Changing a nanobody's grip on a sporulation protein, one residue at a time

The target is a sporulation protein from Bacillaceae, and the sequence used here may be only one domain of it. Target residues are numbered along this chain.

Target sequence: MFKKCLHLLKIGSTNVDLVLDAYEYKSGELVTGYFEIKGGKLNQKIKRLECDLILKDTNTKKKQGIESATTILMTKTINSSEVTKIPFKYIIPTELQSTSKDFIYLFQTKIIFHDNLRDMDYDEIKICS

The site is a patch of strands and loops with a mixed character. Greasy side chains (L55, I66, F103 and Y105 on strands, P93 and L96 in loops) sit among charged and polar ones, including the strand residues K62, K63, Q64 and E67 and the loop residue E95. A binder here meets both oily surface and charge.

The binder is a nanobody, a single antibody domain that reaches its target with three loops, CDR1, CDR2 and CDR3. Its residues are numbered sequentially along the chain, not by an antibody scheme.

Starting binder sequence: QVQLVESGGGVVQPGRSLRLSCAASGSNSVIFTMGWYRQAPGKQRELVASINTVIGRTNYADSVKGRFTISRDNSKNTMYLQMNSLKPEDTAVYYCYAQPVGDIDNEDDPGYIYWGQGTQVTVSS

Folding the sequences together gives this model.
């Protein structure tokens, strides 16, 4: 495959995953974990990492951004097959509604590269009363 | 279809208080934002206050900060606007609005905005 075709199909591209220490929280709690970035076949320069708290409506399946959890500006090139971990901390808003049958909460993690390519991941959490 | 029922408008003297309420019903979608706009004679409709129903965050126009308080009753899908220290320049028709969850994956779907019929607030001596 051509390098350009591999990029378009995401074969061998860098990926990101958010790894959390727990998946159930109460409002006001500290969420801890880390981002795991795994280099693909090509070296890629990271521009930024974004993590947003998202609400997904269980009836309509629509996703709505609630707020940014973190934004990390970076100048790092991730090398082929390199693994990098970046700490994640976020305090759940104190007035956040508990998860119900009508919606769920997701963290949406995006990694944006210098060449405008990006990778994205979702991680569900529950907010207990 | 979301239906919004407003109440609490009226005529009051300067310095007095009013409490508006807005009840939402009929939504199959989560209501994400509620709030109040107002329109004075000869002026454009302006935001007064809004509340994010999920995280409880509020926003106020500068002209009402410290005098008006928006709140909601989570159990009743009802929103309130407490209006203290009313001034003649607060005279307007007040419109409740509600916006369901939009679609982050479809920029043409930010969530349809539903409006109430409006309630008149008149502040005069």
């Amino acid at each position: 495959m051509f390098k350009k075709c591999l990029h378009l199909l995401k074969i061998g591209s860098t990926n990101v995953d958010l790894v959390l220490d727990a998946y159930e929280y109460k409002s006001g709690e500290l969420v801890t974990g880390y981002f795991e970035i795994k280099g693909g076949k090509l070296n890629q320069k990271i521009k930024r990492l974004e993590c947003d708290l998202i609400l997904k409506d269980t009836n309509t399946k629509k996703k709505q951004g609630i707020e940014s959890a973190t934004t990390i500006l970076m100048t790092k090139t991730i090398n082929s097959s390199e693994v990098t971990k970046i700490p994640f901390k976020y305090i759940i808003p104190t007035e956040l509604q508990s998860t119900s049958k009508d919606f769920i909460y997701l963290f949406q993690t995006k990694i944006i590269f210098h060449d405008n390519l990006r990778d994205m991941d979702y991680d569900e959490i529950k907010i207990c009363s | 279809q979301v239906q919004l029922v407003e109440s609490g408008g009226g005529v009051v003297q300067p310095g007095r208080s009013l409490r508006l309420s807005c009840a939402a019903s009929g939504s199959n979608s989560v209501i994400f934002t509620m709030g109040w706009y107002r329109q004075a004679p000869g002026k454009q409709r302006e935001l007064v206050a809004s509340i994010n129903t999920v995280i409880g965050r509020t926003n106020y126009a500068d002209s009402v900060k410290g005098r008006f308080t928006i709140s909601r009753d989570n159990s009743k899908n009802t929103m309130y606007l407490q209006m203290n220290s009313l001034k003649p320049e607060d005279t307007a028709v007040y419109y409740c609005y509600a916006q369901p969850v939009g679609d982050i994956d479809n920029e043409d779907d930010p969530g349809y905005i539903y409006w109430g019929q409006g309630t008149q607030v008149t502040v005069s001596s």

In the starting model, CDR1 places V30 against the target's D102 and F103, and F32 against Q64 and I66. In CDR2, V54 rests on L55 and Y105, I55 rests on I66 and L96, and R57 forms a salt bridge with E67. In CDR3, D105 and D109 form salt bridges with K63 and K62. Several backbone hydrogen bonds add to this, among them V54 with Q97 and I104 with K63.

Structures and outcomes alike are computed: a prediction model scores each variant's interface, and nothing here is measured. Each step tries one replacement on the template, the best design so far, and the template changes only when a variant is predicted to bind better.

Start in CDR1, at a small polar residue. Does S29N help or hurt?

It hurts, and the predicted loss is large. The template keeps S29. In the model, S29 only grazes the target's D57 and T60, and N29 grazes the same two residues. Both side chains are polar and uncharged, and the contacts don't explain so big a drop.

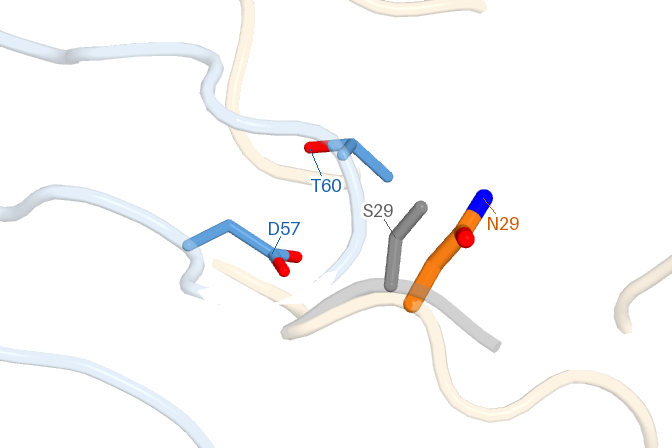
The S29N replacement in close-up, with the old side chain in gray, the new one in orange and the target's D57 and T60 in blue. Here and below, any dashes link polar atoms that lie close in one sampled model; the text follows the consensus of the predictions, so the two can differ.

Three positions along is an aromatic residue, F32. True or false: F32R strengthens binding to the target.

False; predicted binding gets much weaker, and F32 stays. In the template, F32 lies against the target's Q64 and I66. With R32, the model no longer settles on a reliable placement for the binder, so there are no new contacts to read. A likely reason is that a charged side chain is a poor substitute for a greasy one beside I66.

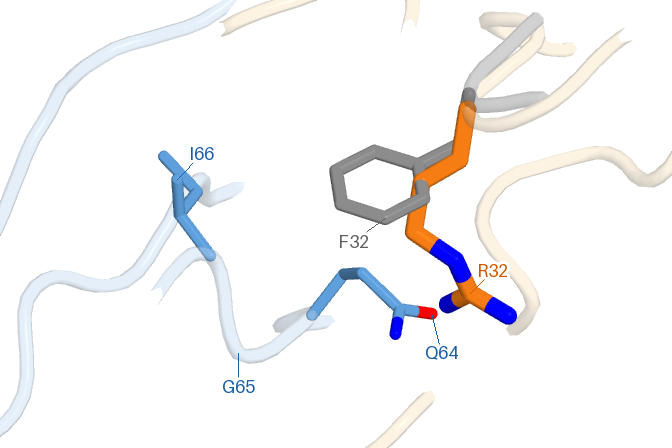
The F32R replacement, laid onto the earlier design's pose, with the target's Q64, G65 and I66.

Now keep the same position greasy but drop the aromatic ring. Is the F32L variant a stronger binder?

No, it is predicted to bind about as well, so the template is unchanged. L32 rests on Q64 and I66 just as F32 does. Nearby, V30 gains a contact with the target's D57 while V101 loses one with Q64. Read beside F32R, this suggests that the position needs a greasy side chain but not necessarily an aromatic one.

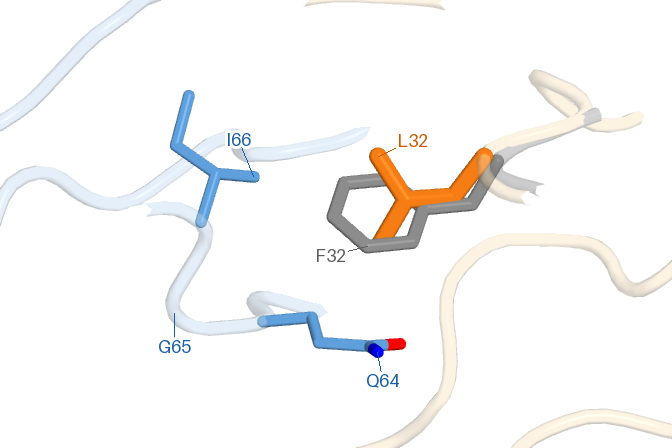
The F32L replacement, with the target's Q64, G65 and I66.

Move to CDR2, where T53 begins the stretch that meets the target. True or false: T53E would boost the binder's affinity for the target.

False; the predicted affinity stays level, and T53 is kept. The template's contact here is a hydrogen bond from the binder's backbone to the target's Q97, and E53 keeps it. Because the backbone makes that bond, a new side chain need not disturb it. Elsewhere, V30 and V101 both move against D57, and V101 gives up Q64.

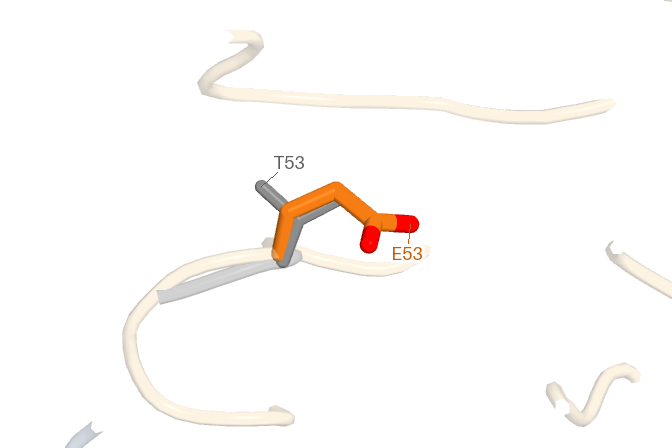
The T53E replacement, where no target residue is close enough to be drawn.

In CDR3, D109 carries a negative charge. If D109F were made, would you call the result a stronger or weaker binder?

Weaker, by a clear margin in the prediction, so D109 remains. D109 forms a salt bridge with the target's K62, and F109 has no lasting contact with the target at all. V30 does pick up a contact with D57, but the variant still falls behind. The probable reason is the lost charge pairing, since phenylalanine has no charge to offer a lysine.

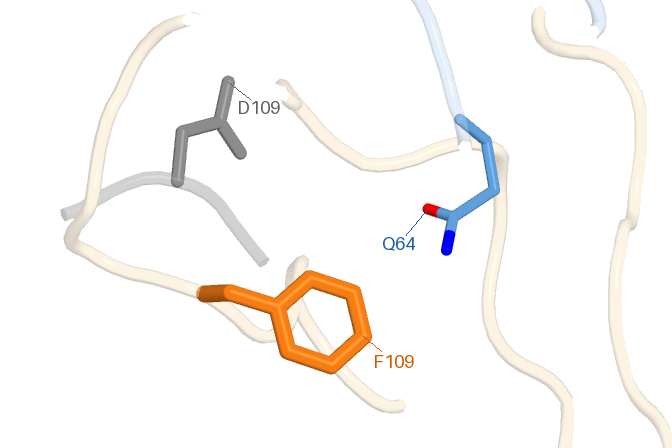
The D109F replacement, with the old binder laid onto the new pose and the target's Q64 drawn.

Back in CDR2, I55 is one of the greasy residues facing the target. Could you give me your best estimate of whether I55L strengthens, weakens or preserves binding to the target?

Strengthens, by this computed estimate, and plainly so. The template now carries L55. The old I55 touches the target's I66 and L96; the new L55 keeps I66 and trades L96 for P93. Isoleucine and leucine are equally greasy and the same size, differing only in where they branch, so the gain may come from a better fit of shape.

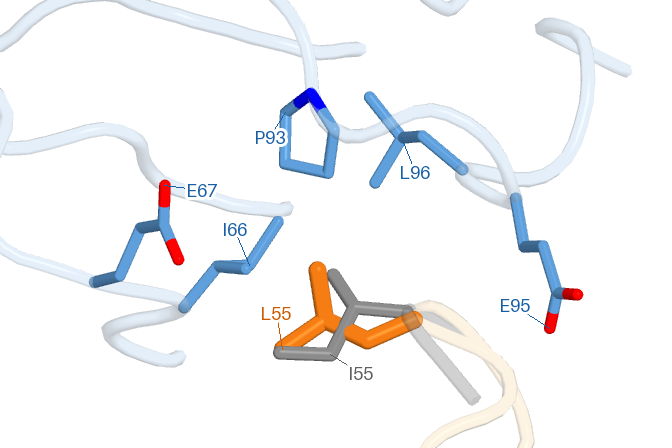
The I55L replacement, with the target's I66, E67, P93, E95 and L96.

Next door is V54, tried now on the template with L55. Does V54I help or hurt?

It helps, again by a plain margin in the prediction, and the template now carries I54 together with L55. The listed contacts are the same before and after: the side chain lies against the target's L55 and Y105, and the backbone pairs with Q97 through hydrogen bonding. Isoleucine is slightly larger than valine and just as greasy, so it probably fills the same spot a little more fully.

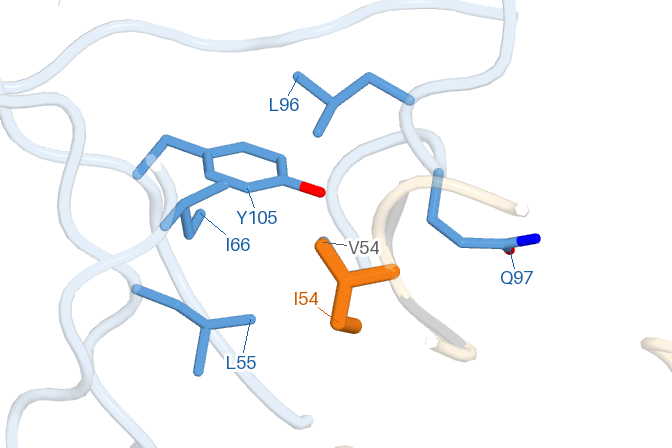
The V54I replacement, with the target's L55, I66, L96, Q97 and Y105.

Far along CDR3 is I113. True or false: I113V strengthens binding to the target.

False; predicted binding is essentially unchanged, and I113 stays. Neither I113 nor V113 has a steady contact with the target. The replacement swaps one greasy side chain for a slightly smaller one away from the interface, which fits the flat result.

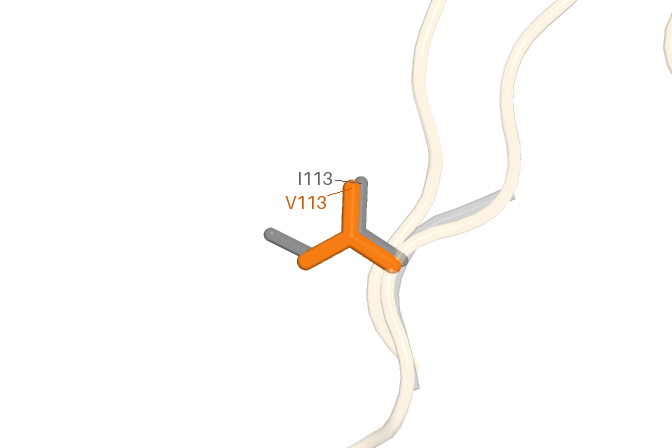
The I113V replacement, where no target residue is close enough to be drawn.

Another CDR3 residue, E107, lies between the two aspartates that pair with lysines. Is the E107P variant a stronger binder?

No, it is predicted to bind about as well, and the template keeps E107. Neither E107 nor P107 has a steady contact with the target. Proline can stiffen a backbone, but here the prediction shows no benefit or cost from it. The negative charge of E107 does not seem to matter either, presumably because it pairs with nothing on the target.

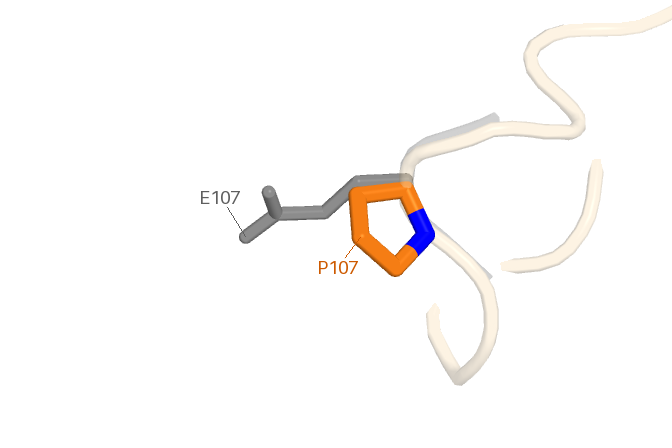
The E107P replacement, where no target residue is close enough to be drawn.

Return to T53, now beside I54 and L55. True or false: T53D would boost the binder's affinity for the target.

False; the predicted affinity goes down, and by a lot, so T53 stays. In this template T53 only brushes the target's Q97, and with D53 the model finds no placement it can trust. Charge alone can't be the explanation, because T53E, also negative, comes out level on the earlier template. The contacts leave the difference unexplained.

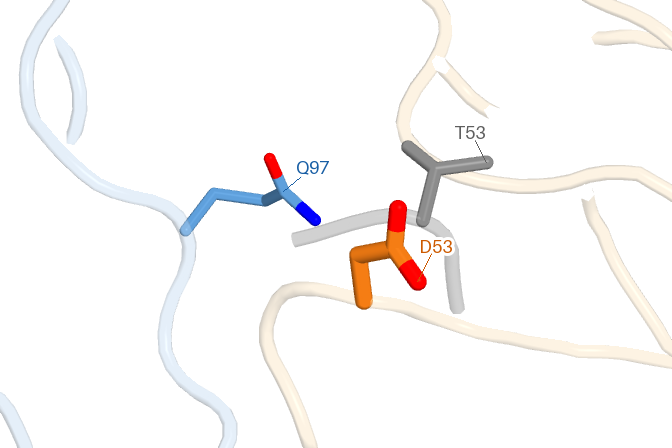
The T53D replacement, laid onto the earlier design's pose, with the target's Q97.

I54 is part of the current template. If I54R were made, would you call the result a stronger or weaker binder?

Weaker, with a large predicted drop, so I54 is retained. I54 rests on the target's L55 and Y105, with its backbone paired to Q97. R54 loses all of these, and instead hydrogen bonds to Q64 and lies against it, while the whole binder sits differently. The likely reason is that a charged side chain does not suit the greasy spot that I54 occupies.

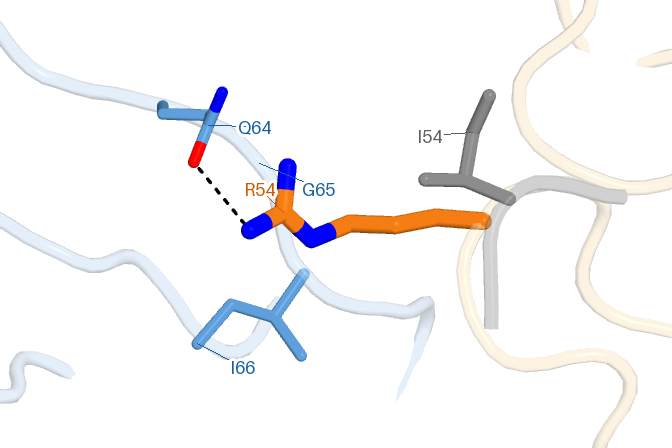
The I54R replacement, with the old binder laid onto the new pose and the target's Q64, G65 and I66.

G56 has no side chain beyond a hydrogen. Could you give me your best estimate of whether G56D strengthens, weakens or preserves binding to the target?

Weakens, by this computed estimate, and heavily; G56 stays. G56 just skims the target's E95. D56 puts a negative charge close to that residue, which is negative too, and V101's added contact with K62 does not rescue the variant. Repulsion between like charges is a reasonable explanation.

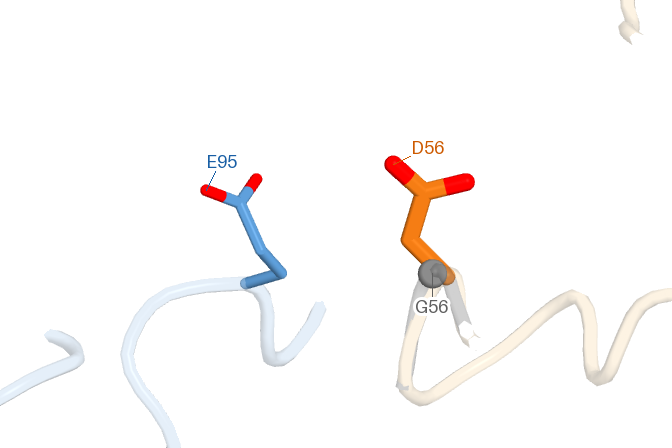
The G56D replacement, with the target's E95.

Beside it is R57, a positive residue. Does R57G help or hurt?

It hurts, to a clear but not extreme degree in the prediction, and R57 is kept. R57 forms a salt bridge with the target's E67. G57 has no side chain to do so and no steady contact of any kind. Losing that charge pairing probably accounts for the decline.

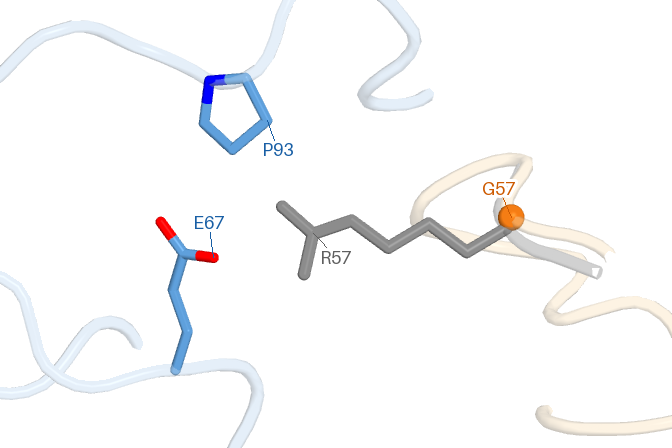
The R57G replacement, with the target's E67 and P93.

L55 now faces a much larger, aromatic alternative. True or false: L55W strengthens binding to the target.

False; predicted binding gets far weaker, and L55 stays. L55 touches the target's I66 and P93. W55 still reaches I66 and adds E95 and L96, but loses P93. More neighbors do not mean a better interface here; the bulk of tryptophan is probably too much for this spot.

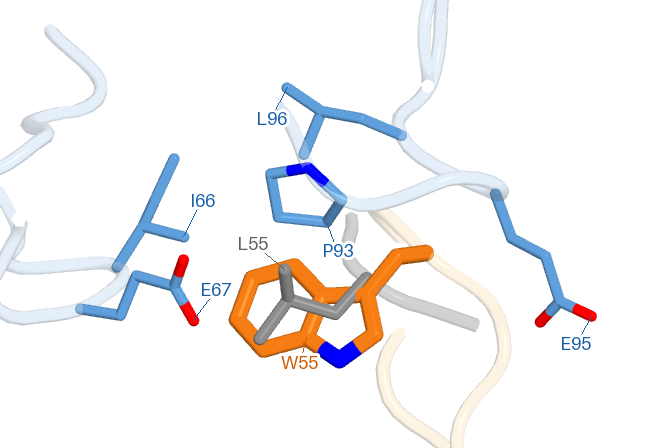
The L55W replacement, with the target's I66, E67, P93, E95 and L96.

T53 comes up again, this time with a rigid residue. Is the T53P variant a stronger binder?

No, it's a much weaker binder by prediction, and the template keeps T53. The light touch on Q97 disappears, P53 makes no steady contact, and the binder takes up a different pose. Proline restricts the backbone, which may be what upsets this loop.

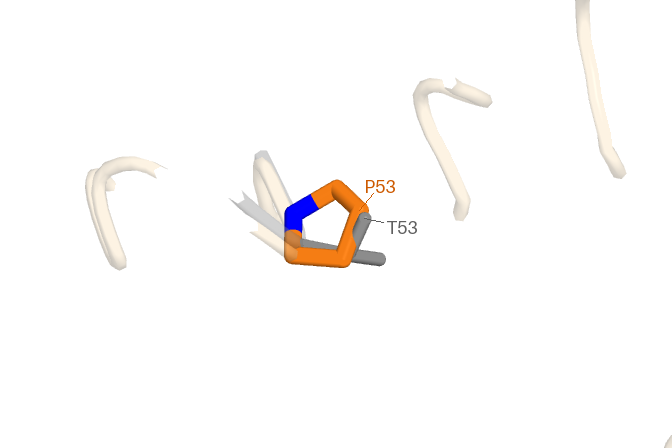
The T53P replacement, with the old binder laid onto the new pose and no target residue close enough to be drawn.

The template that remains is the best design overall: the starting nanobody with I55L and V54I. It is predicted to be far better than the start, and each replacement shows a gain when it is added.

Final binder sequence: QVQLVESGGGVVQPGRSLRLSCAASGSNSVIFTMGWYRQAPGKQRELVASINTILGRTNYADSVKGRFTISRDNSKNTMYLQMNSLKPEDTAVYYCYAQPVGDIDNEDDPGYIYWGQGTQVTVSS

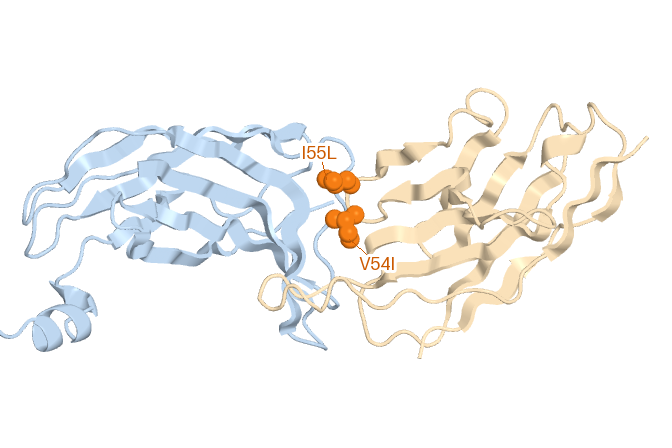
The whole final complex, with the target in pale blue, the binder in pale orange and the side chains that differ from the start as orange spheres.

What, then, does this target want from a binder? The predictions favor a greasy center with matched charges around it. Position 54 carries much of that center: it wants a branched, greasy side chain against the target's L55 and Y105, with isoleucine ahead of valine and arginine a poor choice. Position 55 wants a medium-sized greasy residue against I66 and P93, with leucine ahead of isoleucine and tryptophan far behind. Position 32 also wants grease beside I66, where phenylalanine and leucine do equally well and arginine does not.

Around this center, charge should be matched. The predictions favor keeping R57 opposite E67 and D109 opposite K62. D105 opposite K63 looks like a similar pairing, though no replacement tests it. Avoid adding negative charge at position 56, near E95.

Some positions call for caution without a clear rule. S29 is best left alone, even though its contacts don't say why. At 53, threonine is the safe choice: aspartate and proline both fare badly, while glutamate is level but was tried only before the two gains. Positions 107 and 113 touch nothing on the target, and the single replacement tried at each makes little difference.